Client: The target is a Rieske domain-containing protein from Actinomycetes.

Target sequence: MTRHVIGKLDEFPDETRRVVDIDGVEIAVFNVGGAFHAMRNACPHKGASLCTLPPTGMMLESAPDVYEWGRDGEIVRCPWHGYEFNLSDGKSVIAPKLKLRARVYNIDIEGEEVALYV

Starting minibinder: QVELLDDRRLRVRIKLDDGKEITLNVTFRKPLKPGNTLYLVIRKIDGEGKVYEIRIKDGKAEIAPAKKPPKSFRLVAYFIDPSGYLVEIYRNQ

Folding the sequences together gives this model.
């Protein structure tokens, strides 16, 4: 893995969504409540931009006629086909048996800089 | 009927046209503060529906009929009831 400084911390406030290009690879960078996440800006299904929509929540298991919605800010939704992936590890939440997984990268705050490892 | 359970949790009880009552419990990442507004839309999937404005006032939520959500509001939660209803919740960014 190669370290890339993508900017200073104050350039990425809460709710930042930004695409960076590292050696021809588009990587979506998210700041959600101070937690940084990076994933390839391509849905593993058909290549839609995963940076298109802000991180969202999902429907949770519940009793009949009671609907629970939570995990707000933890889910990335594909804009074309509605696949949902965990922002933290890229695993699909709807079809885990298909092993459909978005590519994630390590990203850390290092001093006053944001560092991405590709 | 609408109830603010805490600054991040909203409960909405909806009576559908067939008399069925459903409950939505929505947990937000960002707290709801006094003065914040949400929109609730209840409609058939292919049709028009009813729109309500939910205003947050000091630990309480108040609901009133409204027109469609402003374009600055985002859909943050929705579900489809097996009876063919779509329920949507919009929140200001």
């Amino acid at each position: 893995m190669t370290r890339h400084v993508i900017g200073k911390l104050d350039e990425f406030p809460d709710e930042t969504r930004r695409v960076v290009d590292i050696d021809g690879v588009e990587i979506a960078v998210f700041n959600v409540g101070g937690a940084f996440h990076a994933m390839r800006n391509a849905c593993p299904h058909k290549g839609a931009s995963l940076c298109t929509l802000p991180p969202t929540g999902m429907m949770l298991e519940s009793a009949p006629d009671v609907y629970e919605w939570g995990r707000d800010g933890e889910i990335v939704r594909c804009p074309w086909h509605g696949y949902e992936f965990n922002l933290s590890d890229g695993k699909s939440v709807i079809a885990p048996k298909l092993k459909l997984r978005a590519r994630v990268y390590n990203i850390d705050i290092e001093g006053e800089e944001v560092a991405l490892y590709v | 009927q609408v109830e603010l359970l805490d600054d991040r949790r909203l409960r909405v009880r909806i009576k559908l046209d067939d008399g069925k009552e459903i409950t939505l419990n929505v947990t937000f990442r960002k707290p709801l503060k006094p003065g914040n507004t949400l929109y609730l839309v209840i409609r058939k999937i292919d049709g028009e529906g009813k729109v309500y404005e939910i205003r947050i006032k000091d630990g309480k939520a108040e609901i009133a009929p409204a027109k469609k959500p402003p374009k600055s509001f985002r859909l943050v939660a929705y579900f489809i009831d097996p009876s063919g209803y779509l329920v949507e919740i919009y929140r200001n960014q």

Consultant: All structures and outcomes here are computed predictions, so experiments might show something different.

Client: The first step is R29I+R74S. The binder's loop residue Arg29 forms salt bridges with target Asp14 and Glu15 and contacts Val32 and Asp72. Binder Arg74 rests on target Pro54, near the like-charged Arg17. Would binding suffer?

Consultant: Yes, predicted binding suffers badly. No reliable bound arrangement emerges, so there are no contacts to compare. Losing Arg29's charge beside an acidic patch is a plausible cause, though R74S may contribute. The starting design stays.

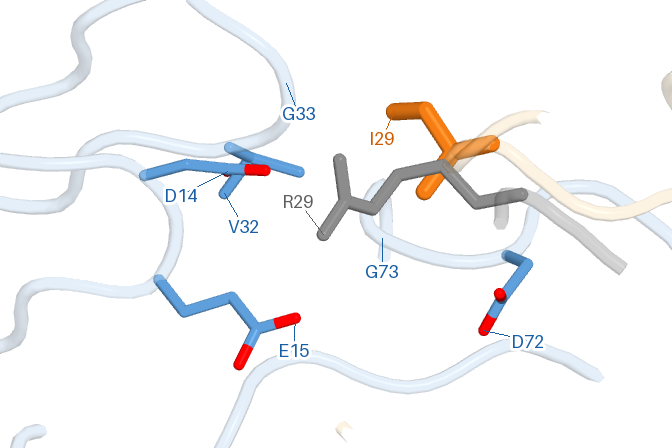
Binder mutation R29I, with the old side chain gray, the new one orange, and target residues including Asp14, Glu15, Val32 and Asp72 blue. Dashes in these pictures mark polar contacts in a single prediction; only those that persist from model to model count as bonds in the text.

Client: In binder strand 3, Leu24 lies against target Tyr67, and Thr27 pairs its backbone with target Trp69. Is L24V+T27K expected to increase affinity?

Consultant: No; essentially no change is expected, and neither mutation is kept. Val24 only grazes Tyr67, while Lys27 retains the backbone hydrogen bond, which probably depends little on the side chain.

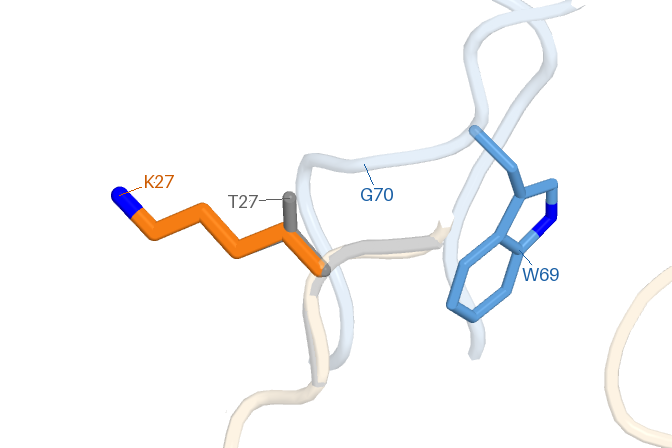
Binder mutation T27K beside target Trp69 and Gly70.

Client: Binder Val26 sits against target Trp69, and Tyr78, in binder strand 7, brushes target Met59 and Arg77. Could V26A+Y78Q give a tighter hold?

Consultant: Yes, a tighter hold is predicted, making this the best design so far. Both new residues touch the target only lightly, but binder Phe28 now settles on Trp69 and binder Asp81 on target Tyr67. Smaller side chains may let their neighbours fit better, though neither mutation can be credited alone.

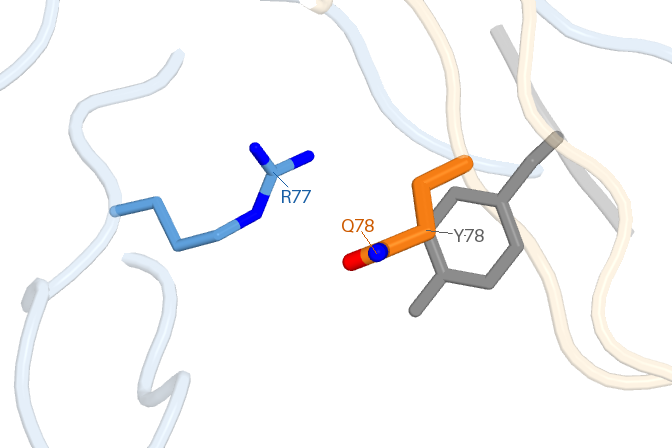
Binder mutation Y78Q beside target Arg77.

Client: Binder Val2, Asp7 and Ile42 have no lasting target contact, and Leu75 in strand 7 just reaches target Arg77. Gain, loss or no change from V2A+D7P+I42V+L75P?

Consultant: A predicted gain, and all four carry forward. Pro75's backbone hydrogen-bonds to Arg77. Binder Arg91 gains a salt bridge with target Asp72, and binder Lys20 and Gln93 pack against target Asp65 and Pro54, respectively, although binder Val76 loses a bond to target Thr56. Proline may hold the backbone in a helpful shape, but its effect isn't isolated.

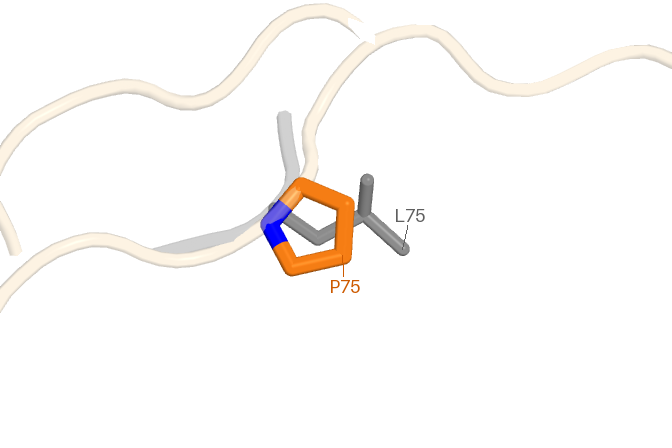
Binder mutation L75P, with the old binder laid onto the new pose and no target residue close enough to draw.

Client: Binder Asn25 pairs with the backbone of target Tyr67 and Trp69, and both touches and hydrogen-bonds to Glu68. Arg91, in binder strand 8, has that bridge to Asp72. Might N25S+R91L bind more poorly?

Consultant: Yes, much poorer binding is expected, so the pair is dropped. Ser25 keeps the backbone pairing but loses Glu68, and Leu91 has no steady contact. Serine is probably too short, and leucine cannot pair with an acid; either could matter.

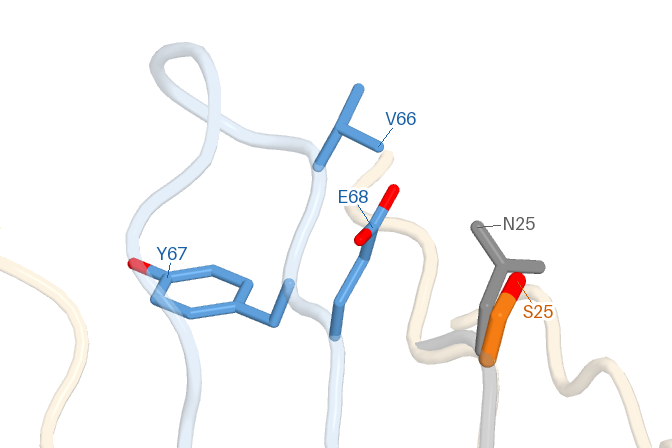
Binder mutation N25S beside target Val66, Tyr67 and Glu68.

Client: N25H+K30Q replaces the same asparagine, plus a binder loop lysine that bridges to target Glu15. I'm worried it might wreck binding. Should I be?

Consultant: No, it seems to leave predicted binding alone, and it isn't adopted. His25 preserves the backbone pairing and the Glu68 contacts. Gln30 only skims target Asp14 and Glu15, while binder Arg9 gains a bridge to Glu68. Lys30's bridge may be dispensable, or the new one may compensate.

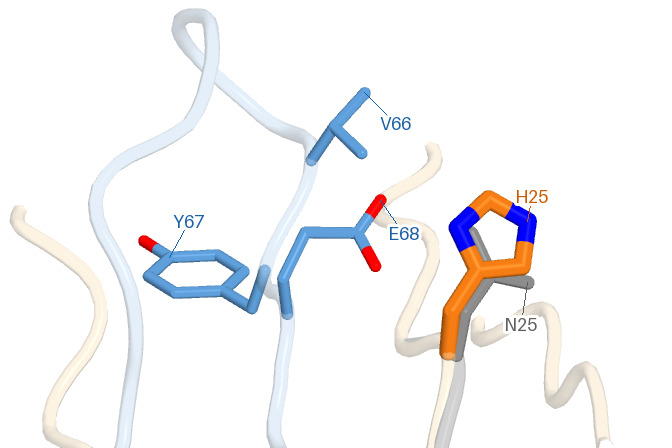
Binder mutation N25H beside target Val66, Tyr67 and Glu68.

Client: Binder Phe28 rests on target Trp69, Lys30 and Arg91 bridge to target Glu15 and Asp72, and Gln78 grazes target Met59. If F28W+K30H+Q78F+R91H were made, would binding suffer?

Consultant: Yes, severely, according to the prediction. Trp28 still meets Trp69, His30 hydrogen-bonds to Glu15, Phe78 makes only faint contacts, and His91 disengages. Histidine is mostly uncharged at neutral pH, so losing both salt bridges is a likely contributor. None of these is kept.

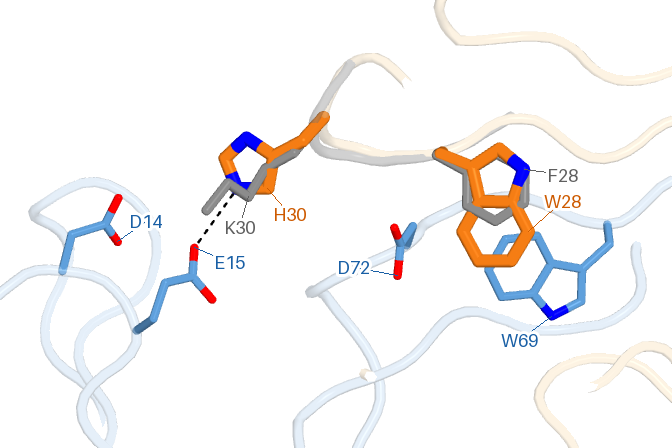
Binder mutations K30H+F28W with target Asp14, Glu15, Trp69 and Asp72.

Client: N25Q+F79Y+R91Y+Q93N again changes the partners of target Glu68 and Asp72. It also replaces binder Phe79, which lies on target Met59 and Tyr67, and binder Gln93, on target Pro54. Is affinity expected to increase?

Consultant: No; a decrease is expected, and the variant is set aside. Gln25 keeps asparagine's contacts, but Tyr79 loses Met59, and neither Tyr91 nor Asn93 stays on the target. That suggests the cost lies outside position 25.

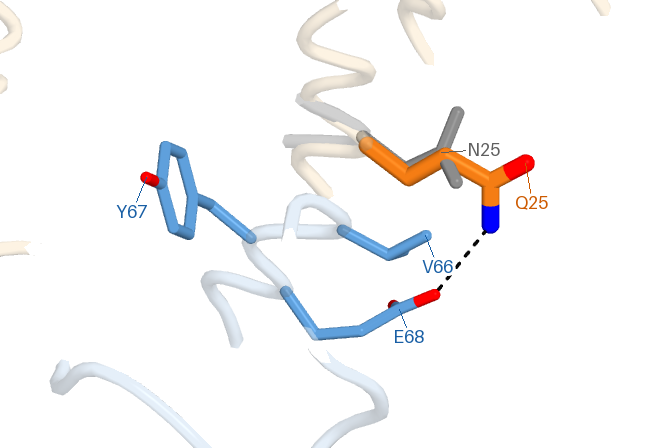
Binder mutation N25Q beside target Val66, Tyr67 and Glu68.

Client: Binder Lys20 bridges to target Asp65, which binder Glu21 brushes. Binder Leu24 leans on target Tyr67, and binder Asp81 hydrogen-bonds to it, close to Asp65's like charge. Could K20F+E21A+L24K+D81Q tighten the hold?

Consultant: No, the modelled hold is far looser, with no dependable placement, so nothing carries forward. Removing a salt bridge and putting a charge at a hydrophobic contact may outweigh any relief of repulsion.

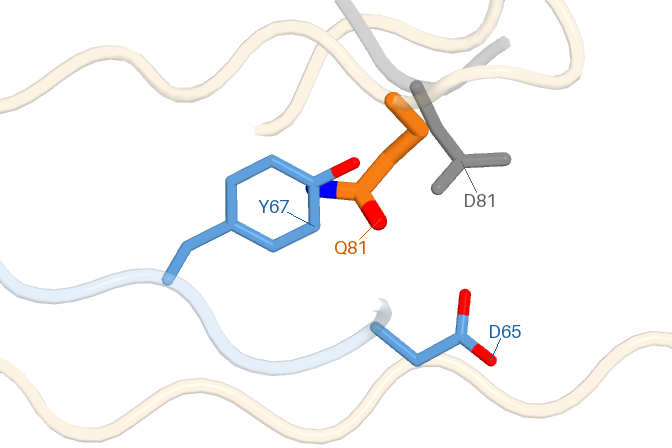
Binder mutation D81Q near target Asp65 and Tyr67, with the variant laid onto the earlier design's pose.

Client: Binder Ile22 contacts target Asp65 and Tyr67, Leu24 shares that tyrosine, Ala26 now sits against target Trp69, and Arg91 pairs with target Asp72. Gain, loss or no change from I22L+L24K+A26L+R91K?

Consultant: A large predicted loss, and the set is discarded. The binder's position is again too uncertain to read contacts. L24K is common to this step and the previous one, which makes it a suspect without proving it responsible.

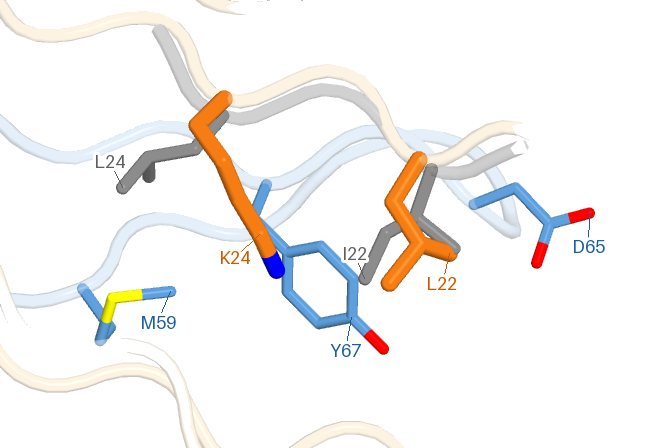
Binder mutations I22L+L24K with target Met59, Asp65 and Tyr67.

Client: Binder Phe28 lies on target Trp69, and binder Asp81 hydrogen-bonds to target Tyr67. Might F28M+D81E bind more poorly?

Consultant: Yes, poorer binding is expected, so both are left behind. Met28 hardly reaches Trp69, and Glu81 loses the hydrogen bond. A flexible methionine may cover tryptophan less well than a flat ring does, though the two mutations aren't separated here.

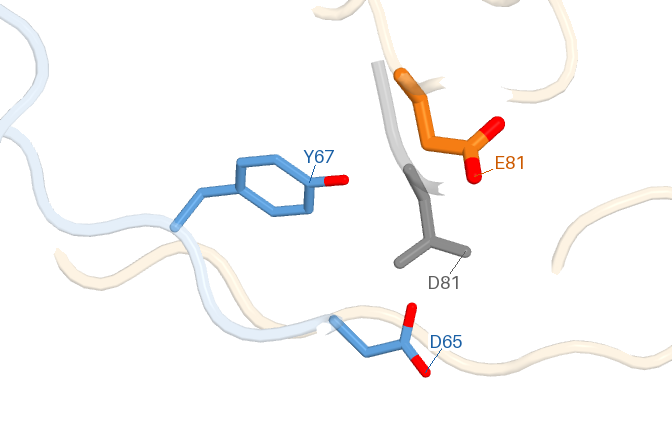
Binder mutation D81E beside target Asp65 and Tyr67.

Client: Binder Val76 packs against target Trp69 and makes backbone hydrogen bonds to it and target Arg77. Binder Glu21, Phe79 and Arg91 meet the target as before. Should I worry that E21V+V76A+F79Q+R91Y might wreck binding?

Consultant: Binding is predicted to worsen, yes, and the set isn't kept. Val21 still grazes target Asp65, and Gln79 still meets target Met59 and Tyr67. Ala76 keeps its packing but loses those bonds. Tyr91 touches Trp69 and offers target Asp72 a hydrogen bond in place of a salt bridge. Weaker polar pairing could be responsible, but gains and losses elsewhere blur the picture.

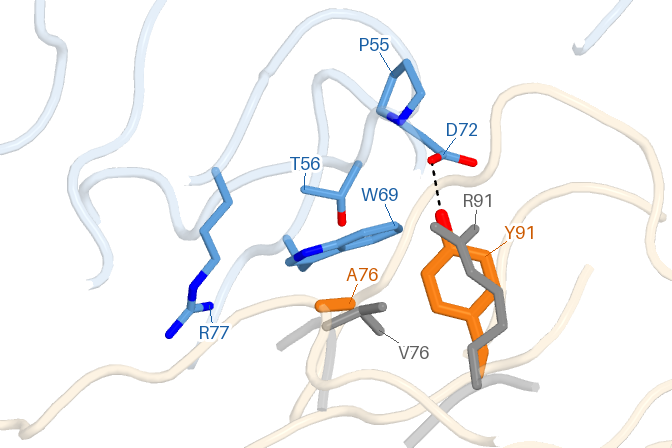
Binder mutations V76A+R91Y with target Pro55, Thr56, Trp69, Asp72 and Arg77.

Client: Binder Asp17 and Ile63 have no steady target contact, Ala26 meets target Trp69, and Pro75's backbone bonds to target Arg77. Would binding suffer with D17P+A26I+I63M+P75I?

Consultant: No, it is predicted to hold steady, and the best design so far stands. Pro17, Met63 and Ile75 stay off the target. Ile26 packs against Trp69 while binder Phe28 and Val76 stop doing so, so extra bulk may simply exchange one contact for others.

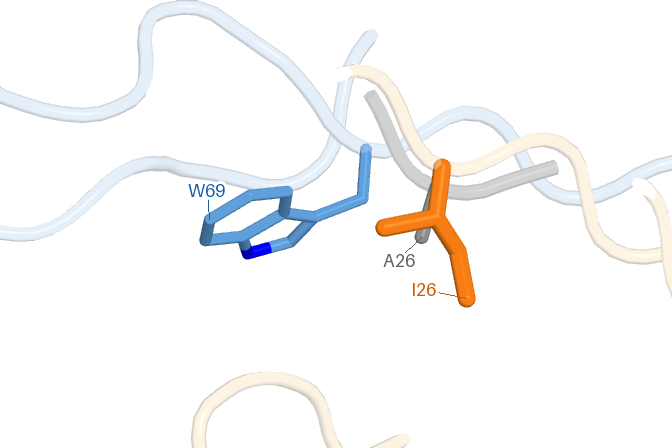
Binder mutation A26I beside target Trp69.

Client: D17P+T23M combines that same loop mutation with a change at binder Thr23, whose backbone pairs with target Asp65 and Tyr67. Is it expected to increase affinity?

Consultant: Yes, an increase is expected, and this becomes the best design so far. Met23 keeps the pairing and adds packing against target Val66, although Pro75's bond to target Arg77 is lost. The longer nonpolar side chain is a plausible reason. Pro17 makes no lasting contact, but could help indirectly.

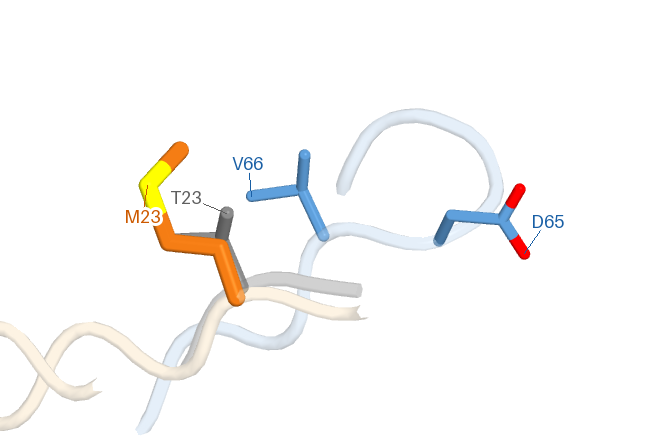
Binder mutation T23M beside target Asp65 and Val66.

Client: Binder Glu21 skims target Asp65, and binder Asp81 bonds to target Tyr67. Could E21D+D81E give a tighter hold?

Consultant: No, the computed hold stays similar, and neither is adopted. Asp21 still skims Asp65, and Glu81 again loses the hydrogen bond. That bond therefore looks dispensable, which points toward F28M in the earlier F28M+D81E loss.

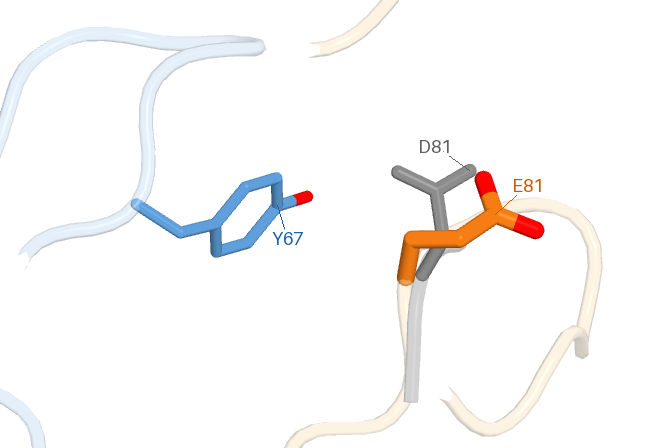
Binder mutation D81E beside target Tyr67.

Client: E21S+L24Q changes that same glutamate and the binder leucine resting on target Tyr67. Gain, loss or no change?

Consultant: A large loss is predicted, so both are dropped. Ser21 still brushes target Asp65, but Gln24 scarcely touches Tyr67, and binder Lys20 stops packing against Asp65. Since valine was tolerated at 24 with similarly light contact, polarity is a likelier problem than lost packing alone. That fits both lysine variants too.

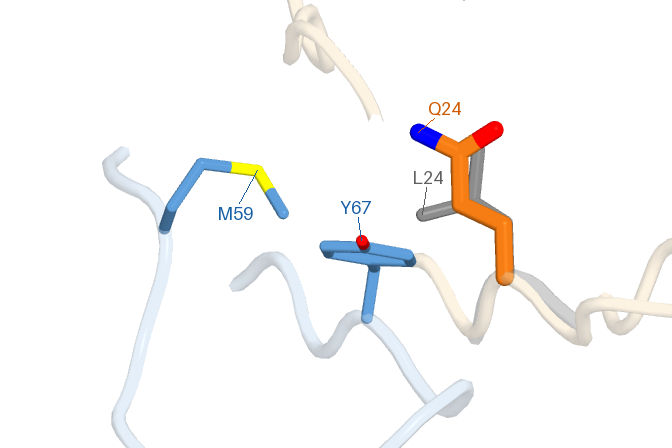
Binder mutation L24Q beside target Met59 and Tyr67.

Client: Binder Leu24 lies on target Tyr67, and binder Arg29 bridges to target Asp14 and Glu15 while contacting Val32 and Asp72. Might L24M+R29L bind more poorly?

Consultant: Yes, far poorer binding is expected, and the pair isn't kept. Met24 maintains the Tyr67 packing. Leu29 holds on to Asp72 but loses Val32 and both salt bridges. Binder Arg91's bridge also goes, as do binder Val76's contacts with target Trp69. As with R29I, a hydrophobic residue facing acids is the likeliest cause.

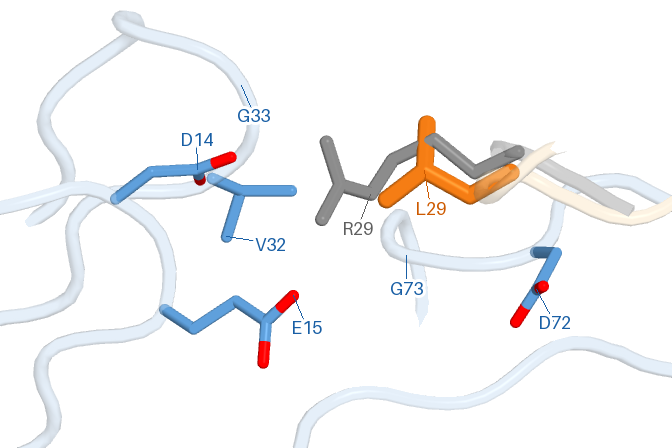
Binder mutation R29L with target residues including Asp14, Glu15, Val32 and Asp72.

Client: Which design is best overall?

Consultant: The one carrying V2A+D7P+D17P+T23M+V26A+I42V+L75P+Y78Q. It is predicted to bind far better than the start, with a confidently modelled interface.

Final sequence: QAELLDPRRLRVRIKLPDGKEIMLNATFRKPLKPGNTLYLVVRKIDGEGKVYEIRIKDGKAEIAPAKKPPKSFRPVAQFIDPSGYLVEIYRNQ

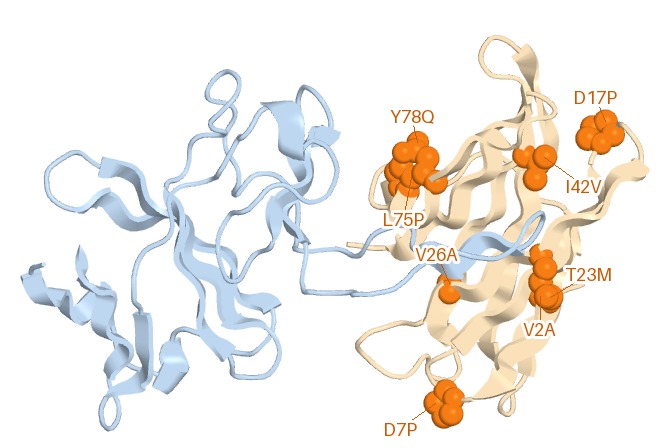
The whole final complex, with the target pale blue, the binder pale orange and side chains that differ from the start as orange spheres.

Client: So what does this target want from a binder?

Consultant: The predictions favor a strand whose positions 23, 25 and 27 pair with the backbone of target Asp65, Tyr67 and Trp69. Along it, they favor methionine at 23 to reach target Val66, a nonpolar residue at 24 against Tyr67, and a hydrogen-bonding residue at 25 that reaches target Glu68, such as asparagine or histidine. Binder Ile22 and Phe79 also cover Tyr67, while Ala26, Phe28 and Val76 surround Trp69, where extra bulk at 26 shows no benefit.

Around that core, they favor positive charges facing the target's acids: binder Arg29 for Asp14 and Glu15, Arg91 for Asp72, and Lys20 for Asp65. Binder positions 27, 30 and 81 look more forgiving. The changes to avoid appear to be polar or charged residues at 24, hydrophobic ones at 29, replacing Arg91 and, more tentatively, replacing Phe28 or Phe79. Because every step combines mutations, each of these preferences remains an inference.